Student: The target is the molybdopterin synthase sulfur carrier subunit: MTIELRFFASVREQLGVAEERAEVPADVRTVGELRHWLIQRGGPWAEALAEGRALRMAVDHAVARPDTAIADGCEVAFFPPVTGG

The starting minibinder is: GKLSDDEKKELNEIVNSFKLLGKDLESQEVFVKLLSNFFKKHRKKLTKEQAEEILRPMEIYYKNLKKEAEKTGDKKLRKKAEEAREEIKRLRQ

Modelled complex:
Amino acid sequence: MTIELRFFASVREQLGVAEERAEVPADVRTVGELRHWLIQRGGPWAEALAEGRALRMAVDHAVARPDTAIADGCEVAFFPPVTGG
Amino acid sequence: GKLSDDEKKELNEIVNSFKLLGKDLESQEVFVKLLSNFFKKHRKKLTKEQAEEILRPMEIYYKNLKKEAEKTGDKKLRKKAEEAREEIKRLRQ
Repeated sequence: MTIELRFFASVREQLGVAEERAEVPADVRTVGELRHWLIQRGGPWAEALAEGRALRMAVDHAVARPDTAIADGCEVAFFPPVTGG
Repeated sequence: GKLSDDEKKELNEIVNSFKLLGKDLESQEVFVKLLSNFFKKHRKKLTKEQAEEILRPMEIYYKNLKKEAEKTGDKKLRKKAEEAREEIKRLRQ
């Protein structure tokens, strides 16, 4: 399935990528699984999206949790939380 | 208003994300769309003050789009400004 990825703030800066249209395996079904799949690319992906980092995610312009479903053609955004100022 | 504590936290986080992470038009667009969807989802539960907390970032984004479209002559930015204005009008109704 095709997912529209968008990256903001420090995530964008670390990856050097603002957006990407990705071909994602059908067995990747949630935004948490998508994050893990992207981590497997290694390098800046593994660092920027590391499971231990506090990140916020949105699916189709709604705040998402790790178990939020993704679907073909959806947009997924990754950005840092703002509580740390 | 009738928002739950979790819904209030979500609203505050999105508003703060716009203020602190909305450094360019593309980033502002993401947070404005999150705010618009929050408004539509919770319309009946919003106080007047909470509705204005959502609409204010959307107005700022509209003004920034309009300014950049006028500066650059970019037709894509002009279309986005028109869409943003229409969305604000729909939500105020």

Tutor: Every structure and outcome here comes from a computational prediction of the interface, and none is confirmed by experiment.

Student: What does F31Q do in the binder's second helix?

Tutor: Predicted affinity is far lower. F31 rests against the target's F79, on a strand, whereas with glutamine the model cannot place the binder reliably. A polar amide is probably a poor substitute for a hydrophobic ring there, and F31 stays.

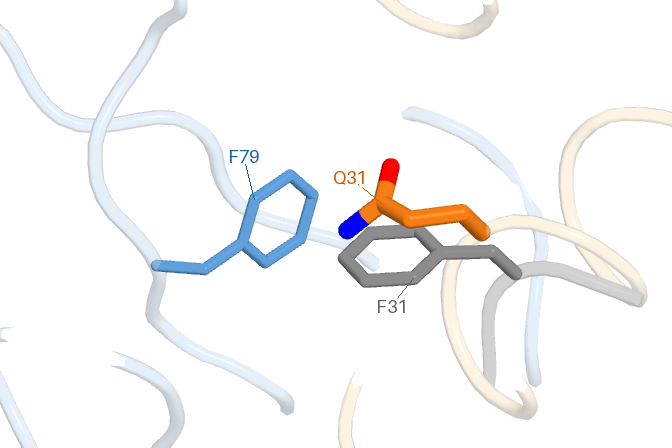
F31Q beside target F79, with the old side chain gray, the new one orange and target residues blue. Each close-up shows one of several predicted models, with close polar atoms joined by dashes; the text goes by what most predictions agree on, which may be fewer bonds.

Student: And E10I, in the first helix?

Tutor: This candidate scores far above the start and becomes the parent sequence, the one later mutations build on. E10 lies against target V63; isoleucine keeps that contact and adds target R56. A branched hydrocarbon plausibly suits valine and the arginine's aliphatic stem better than a carboxylate does.

Other contacts shift too. Binder E13 trades packing against target R56 for P81, binder N16 gains a hydrogen bond to the target's V82 backbone, and binder F31 reaches target F8. Binder I14 and L21 lose touch with target V63 and P80, respectively.

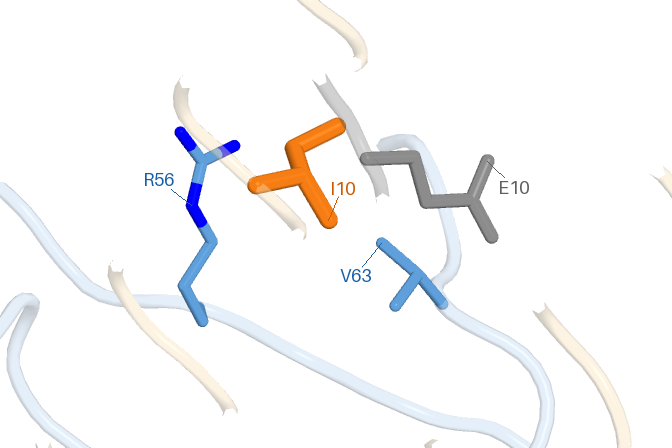
E10I with target R56 and V63.

Student: What about reversing a charge with E26K?

Tutor: Predicted affinity is higher. In the parent sequence, this second-helix glutamate sits near the target's E19, another negative charge. Lysine forms a salt bridge with E19, so the gain likely comes from turning repulsion into attraction. E26K is carried forward alongside E10I.

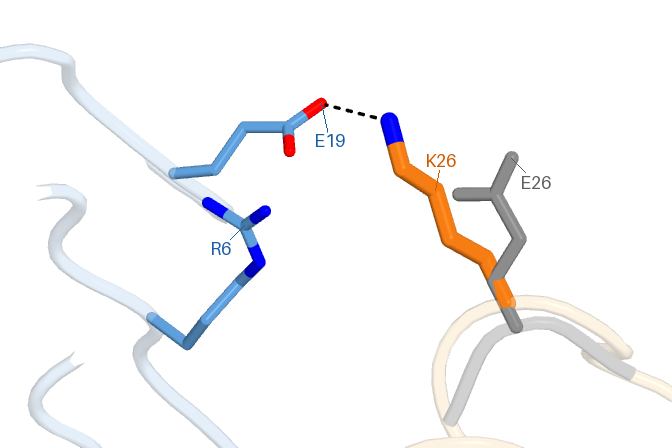
E26K with target R6 and E19.

Student: How does S27P fare next door?

Tutor: It scores below the parent sequence. S27 touches target F8 and hydrogen-bonds to target R12. Proline keeps only the F8 contact, and binder D24 also loses its salt bridge to R12. Leaving that arginine without these partners may explain the drop, and proline can also strain a helix.

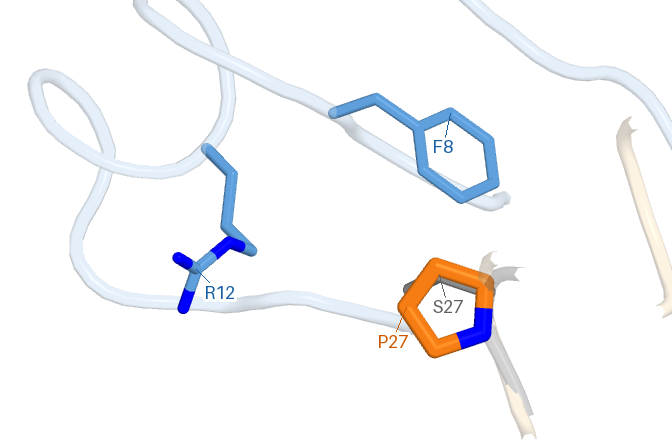
S27P with target F8 and R12.

Student: And S27D at the same position?

Tutor: That gives higher predicted affinity, and the mutation joins the parent sequence. Aspartate stays against target F8 and replaces serine's hydrogen bond with salt bridges to target R6 and R12. Binder D24 loses its bridge here as well, so that loss alone cannot account for the proline result. What seems to matter is whether position 27 itself offers the arginines a partner.

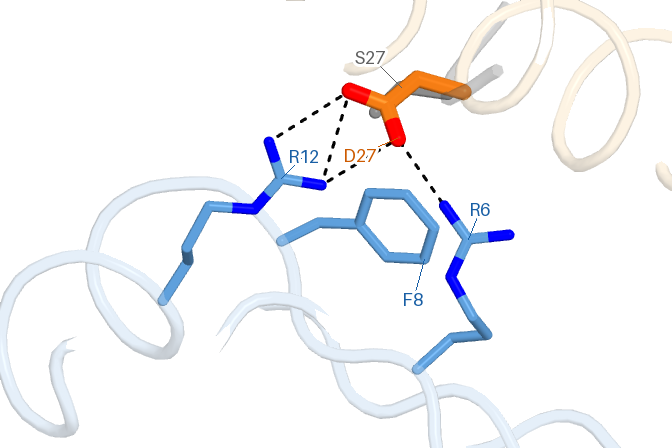
S27D with target R6, F8 and R12.

Student: What happens with K79R, in the binder's fourth helix?

Tutor: Predicted affinity is essentially unchanged. Neither side chain makes lasting contact with the target, and the charge is preserved. Binder K26 now sits near the like-charged target R6, at no evident cost. The parent sequence keeps K79.

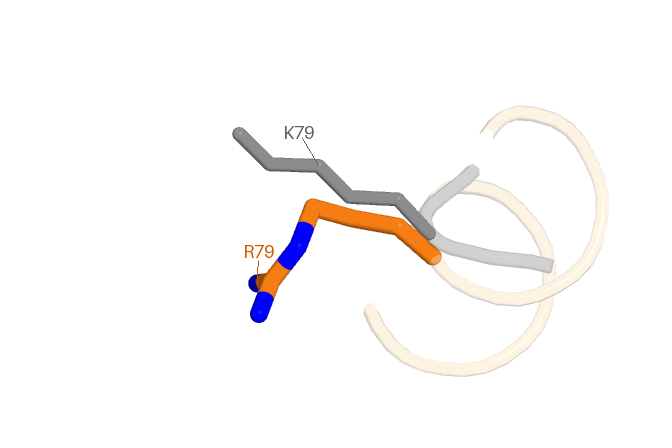
K79R, with no target residue close enough to be drawn.

Student: Back in the first helix, what does E13K do?

Tutor: The candidate falls far below the parent sequence. E13 forms a salt bridge with target R56 and leans against target P81. With lysine, the predicted binding arrangement is too uncertain to read contacts from. Presumably, putting a positive charge beside the arginine replaces attraction with repulsion.

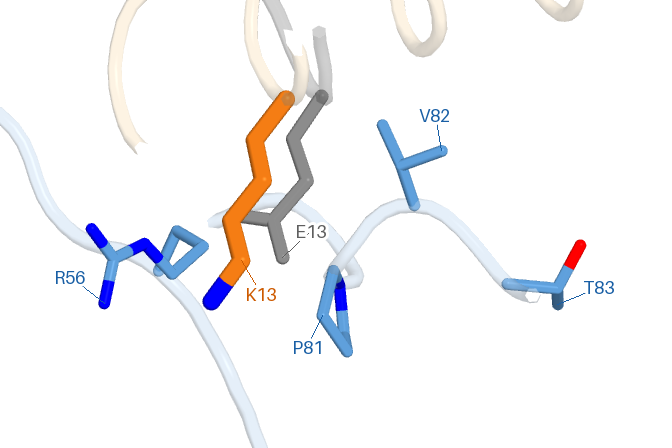
E13K with target R56, P81, V82 and T83.

Student: Then K9Q, one helical turn earlier?

Tutor: Predicted affinity is far lower, so K9 stays. Binder K9 sits near target R56, a like charge, and glutamine only grazes that arginine. Binder I10 loses its R56 contact, while binder L21 gains contacts with target A9 and V82. Removing a repulsion would ordinarily help, and these changes don't clearly explain the size of the drop.

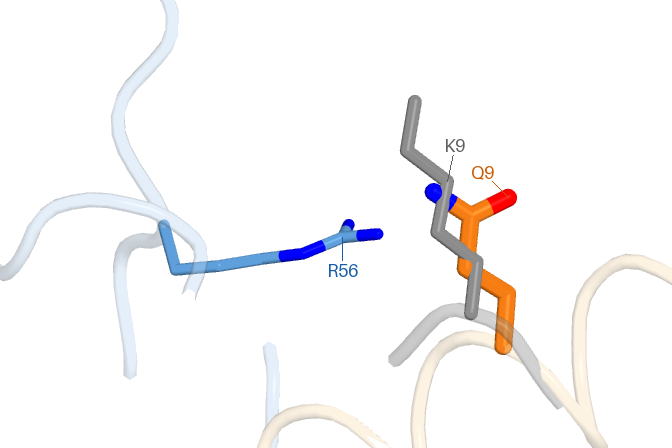
K9Q with target R56.

Student: What about N37S in the second helix?

Tutor: It scores far below the parent sequence. Asparagine and serine both hydrogen-bond to the backbone of H61, in a target loop, and binder L21 again picks up target A9 and V82. The shorter serine might need a different geometry to make that bond, but the contacts leave the loss unexplained.

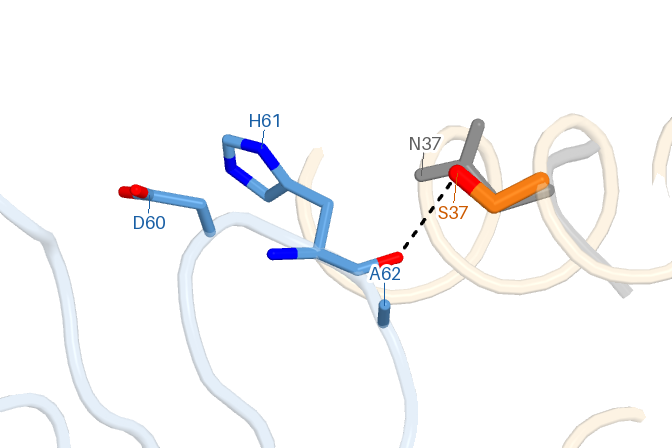
N37S with target D60, H61 and A62.

Student: How does K26L compare?

Tutor: Its predicted affinity is far lower. Lysine's salt bridge to target E19 disappears, and leucine merely brushes target R6. Binder L21 makes the same added contacts as with N37S. A hydrocarbon side chain probably has little to offer between these charged target residues.

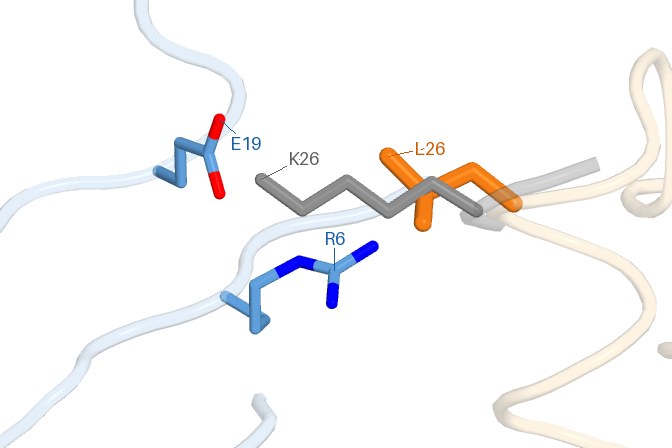
K26L with target R6 and E19.

Student: And E13V?

Tutor: Valine puts the candidate far below the parent sequence. It keeps the contact with target P81 and adds target F79, but the salt bridge to target R56 goes, as does binder I10's contact with that arginine. The added hydrophobic contact apparently cannot make up for those losses.

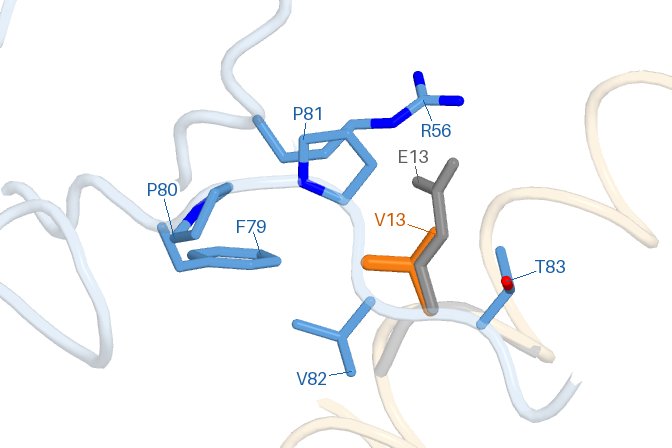
E13V with target R56, F79, P80, P81, V82 and T83.

Student: What does a longer side chain do there, with E13M?

Tutor: Predicted affinity is again far lower. Glutamate's contacts with target R56 and P81 give way to a complex the model cannot settle on. Methionine has comparable reach but no charge, which suggests that length alone is not enough.

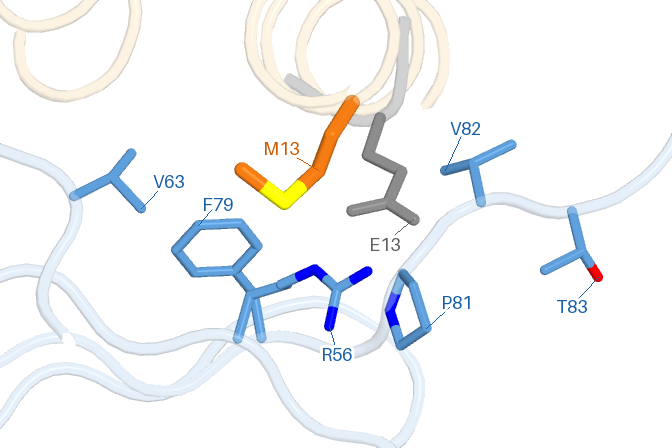
E13M with target R56, V63, F79, P81, V82 and T83.

Student: How about L34I in the second helix?

Tutor: It scores about level with the parent sequence, which keeps L34. Leucine nestles against target H61, A62 and F79; isoleucine retains H61 and exchanges the others for A58. This patch seems to accept either hydrophobic shape.

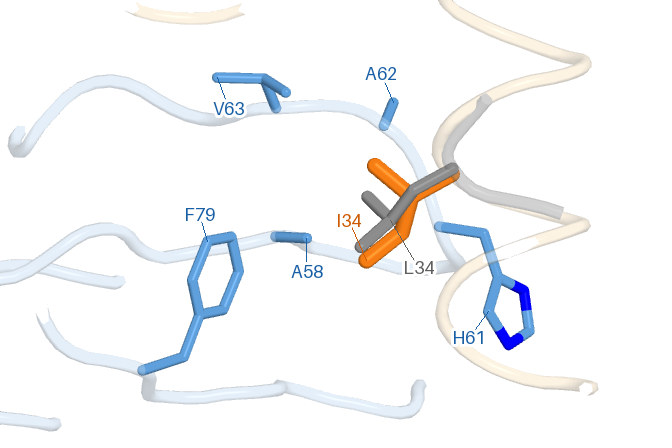
L34I with target A58, H61, A62, V63 and F79.

Student: What does adding a hydroxyl with F31Y do?

Tutor: It gives far lower predicted affinity. F31 contacts both F8 and F79 of the target, while tyrosine keeps only F8. The hydroxyl may be hard to accommodate among those rings. Taken with the glutamine result, this suggests that the site prefers a fully nonpolar side chain.

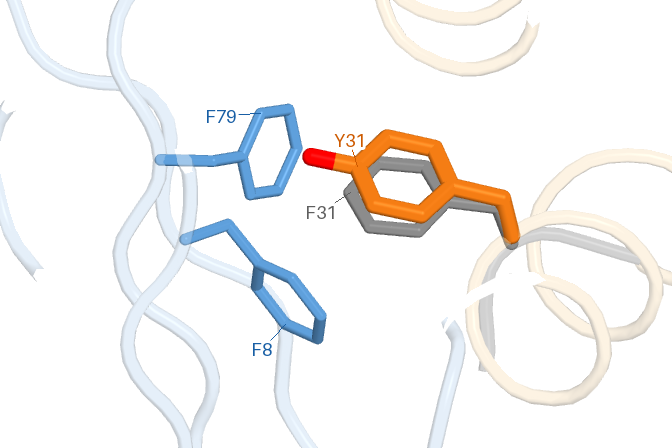
F31Y with target F8 and F79.

Student: And trimming a side chain with E13A?

Tutor: The candidate scores below the parent sequence. Alanine still touches target P81 but cannot form the salt bridge to R56. Binder N16 loses its backbone hydrogen bond to target V82, and binder L20 loses contact with that valine, while binder N12 gains it. Binder K9 is also no longer close to target R56.

Every replacement at position 13 gives up the negative charge, the likely common cost. The drop is milder with alanine, perhaps because so small a side chain adds no crowding or repulsion.

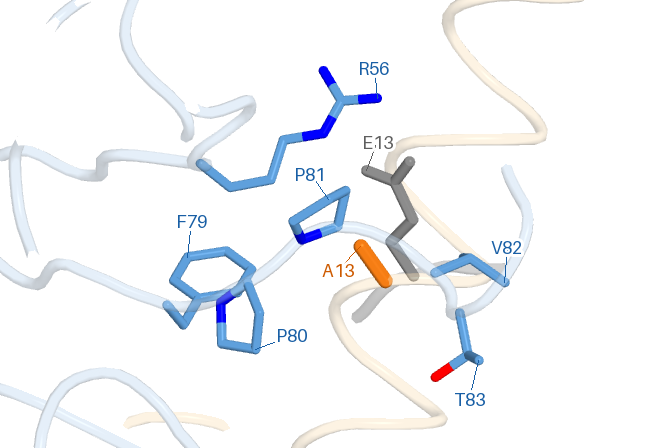
E13A with target R56, F79, P80, P81, V82 and T83.

Student: What about L20E, further along the first helix?

Tutor: Predicted affinity is far lower. Both side chains lie against target V82, but glutamate brings a charge to a nonpolar neighbor, which probably costs it favorable contact with water. Elsewhere, binder I10 loses target R56, binder I14 reaches target V63, and binder L21 gains target A9 and V82. L20 is retained.

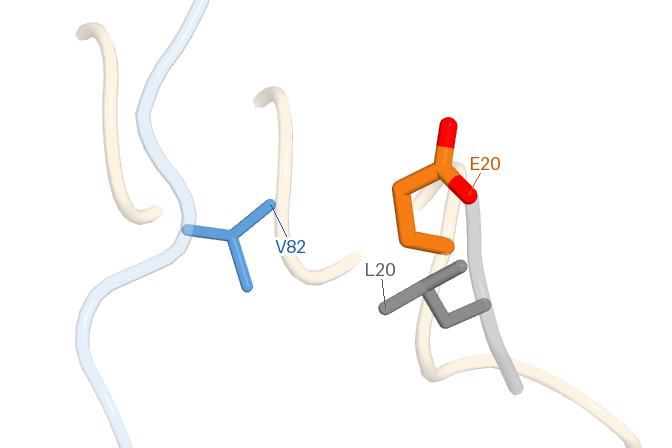
L20E with target V82.

Student: And K26F?

Tutor: This one lands far below the parent sequence. Like leucine, phenylalanine gives up the salt bridge to target E19 and only skims target R6. Binder I10 loses target R56, and binder L21 again gains target A9 and V82. Lysine scores above glutamate, leucine and phenylalanine here, consistent with a preference for positive charge facing E19.

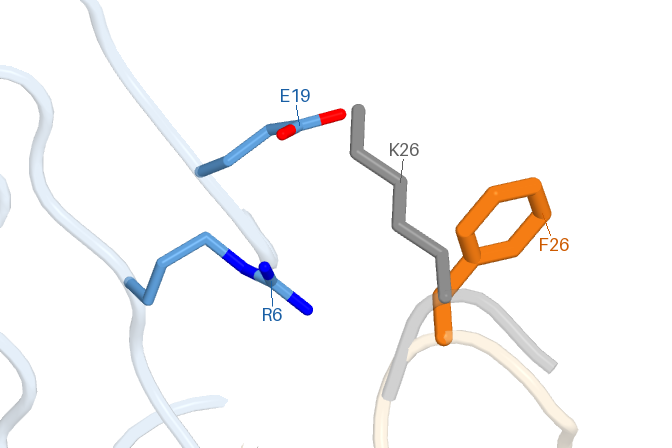
K26F with target R6 and E19.

Student: Which design comes out best overall?

Tutor: E10I/E26K/S27D, which scores far above the start and has a confidently predicted interface. Its sequence is: GKLSDDEKKILNEIVNSFKLLGKDLKDQEVFVKLLSNFFKKHRKKLTKEQAEEILRPMEIYYKNLKKEAEKTGDKKLRKKAEEAREEIKRLRQ

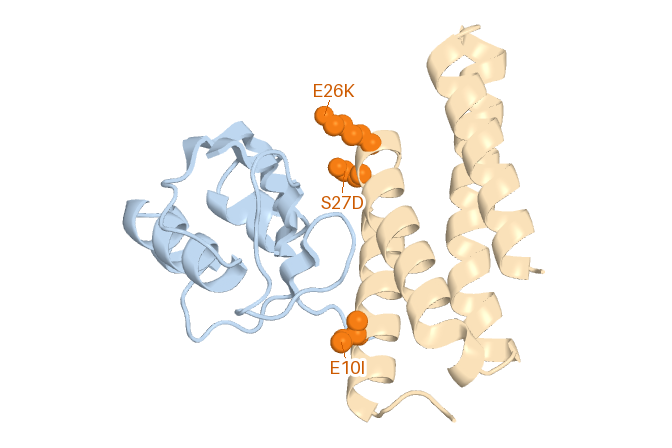
The whole final complex, with the target pale blue, the binder pale orange and the side chains that differ from the start as orange spheres.

Student: So what does this target want from a binder?

Tutor: The predictions favor two helices that combine hydrophobic contacts with well-placed charges. On the binder's first helix, they favor isoleucine at 10 against target R56 and V63, glutamate at 13 paired with R56, and leucine at 20 against V82. Binder N16 also hydrogen-bonds to that valine's backbone, though no candidate varies it.

On the second helix, they favor lysine at 26 for target E19, aspartate at 27 for R6 and R12, phenylalanine at 31 against F8 and F79, and leucine or isoleucine at 34 beside H61. Binder K9 and N37 are also worth keeping, although their contacts don't show why.

The mutations predicted to weaken binding are the ones to avoid: removing the charge at 13 or 26, placing proline at 27, adding a polar group at 31, or putting an acid at 20. Hydrophobic side chains appear to help where they meet nonpolar surface, but not where they displace a salt bridge.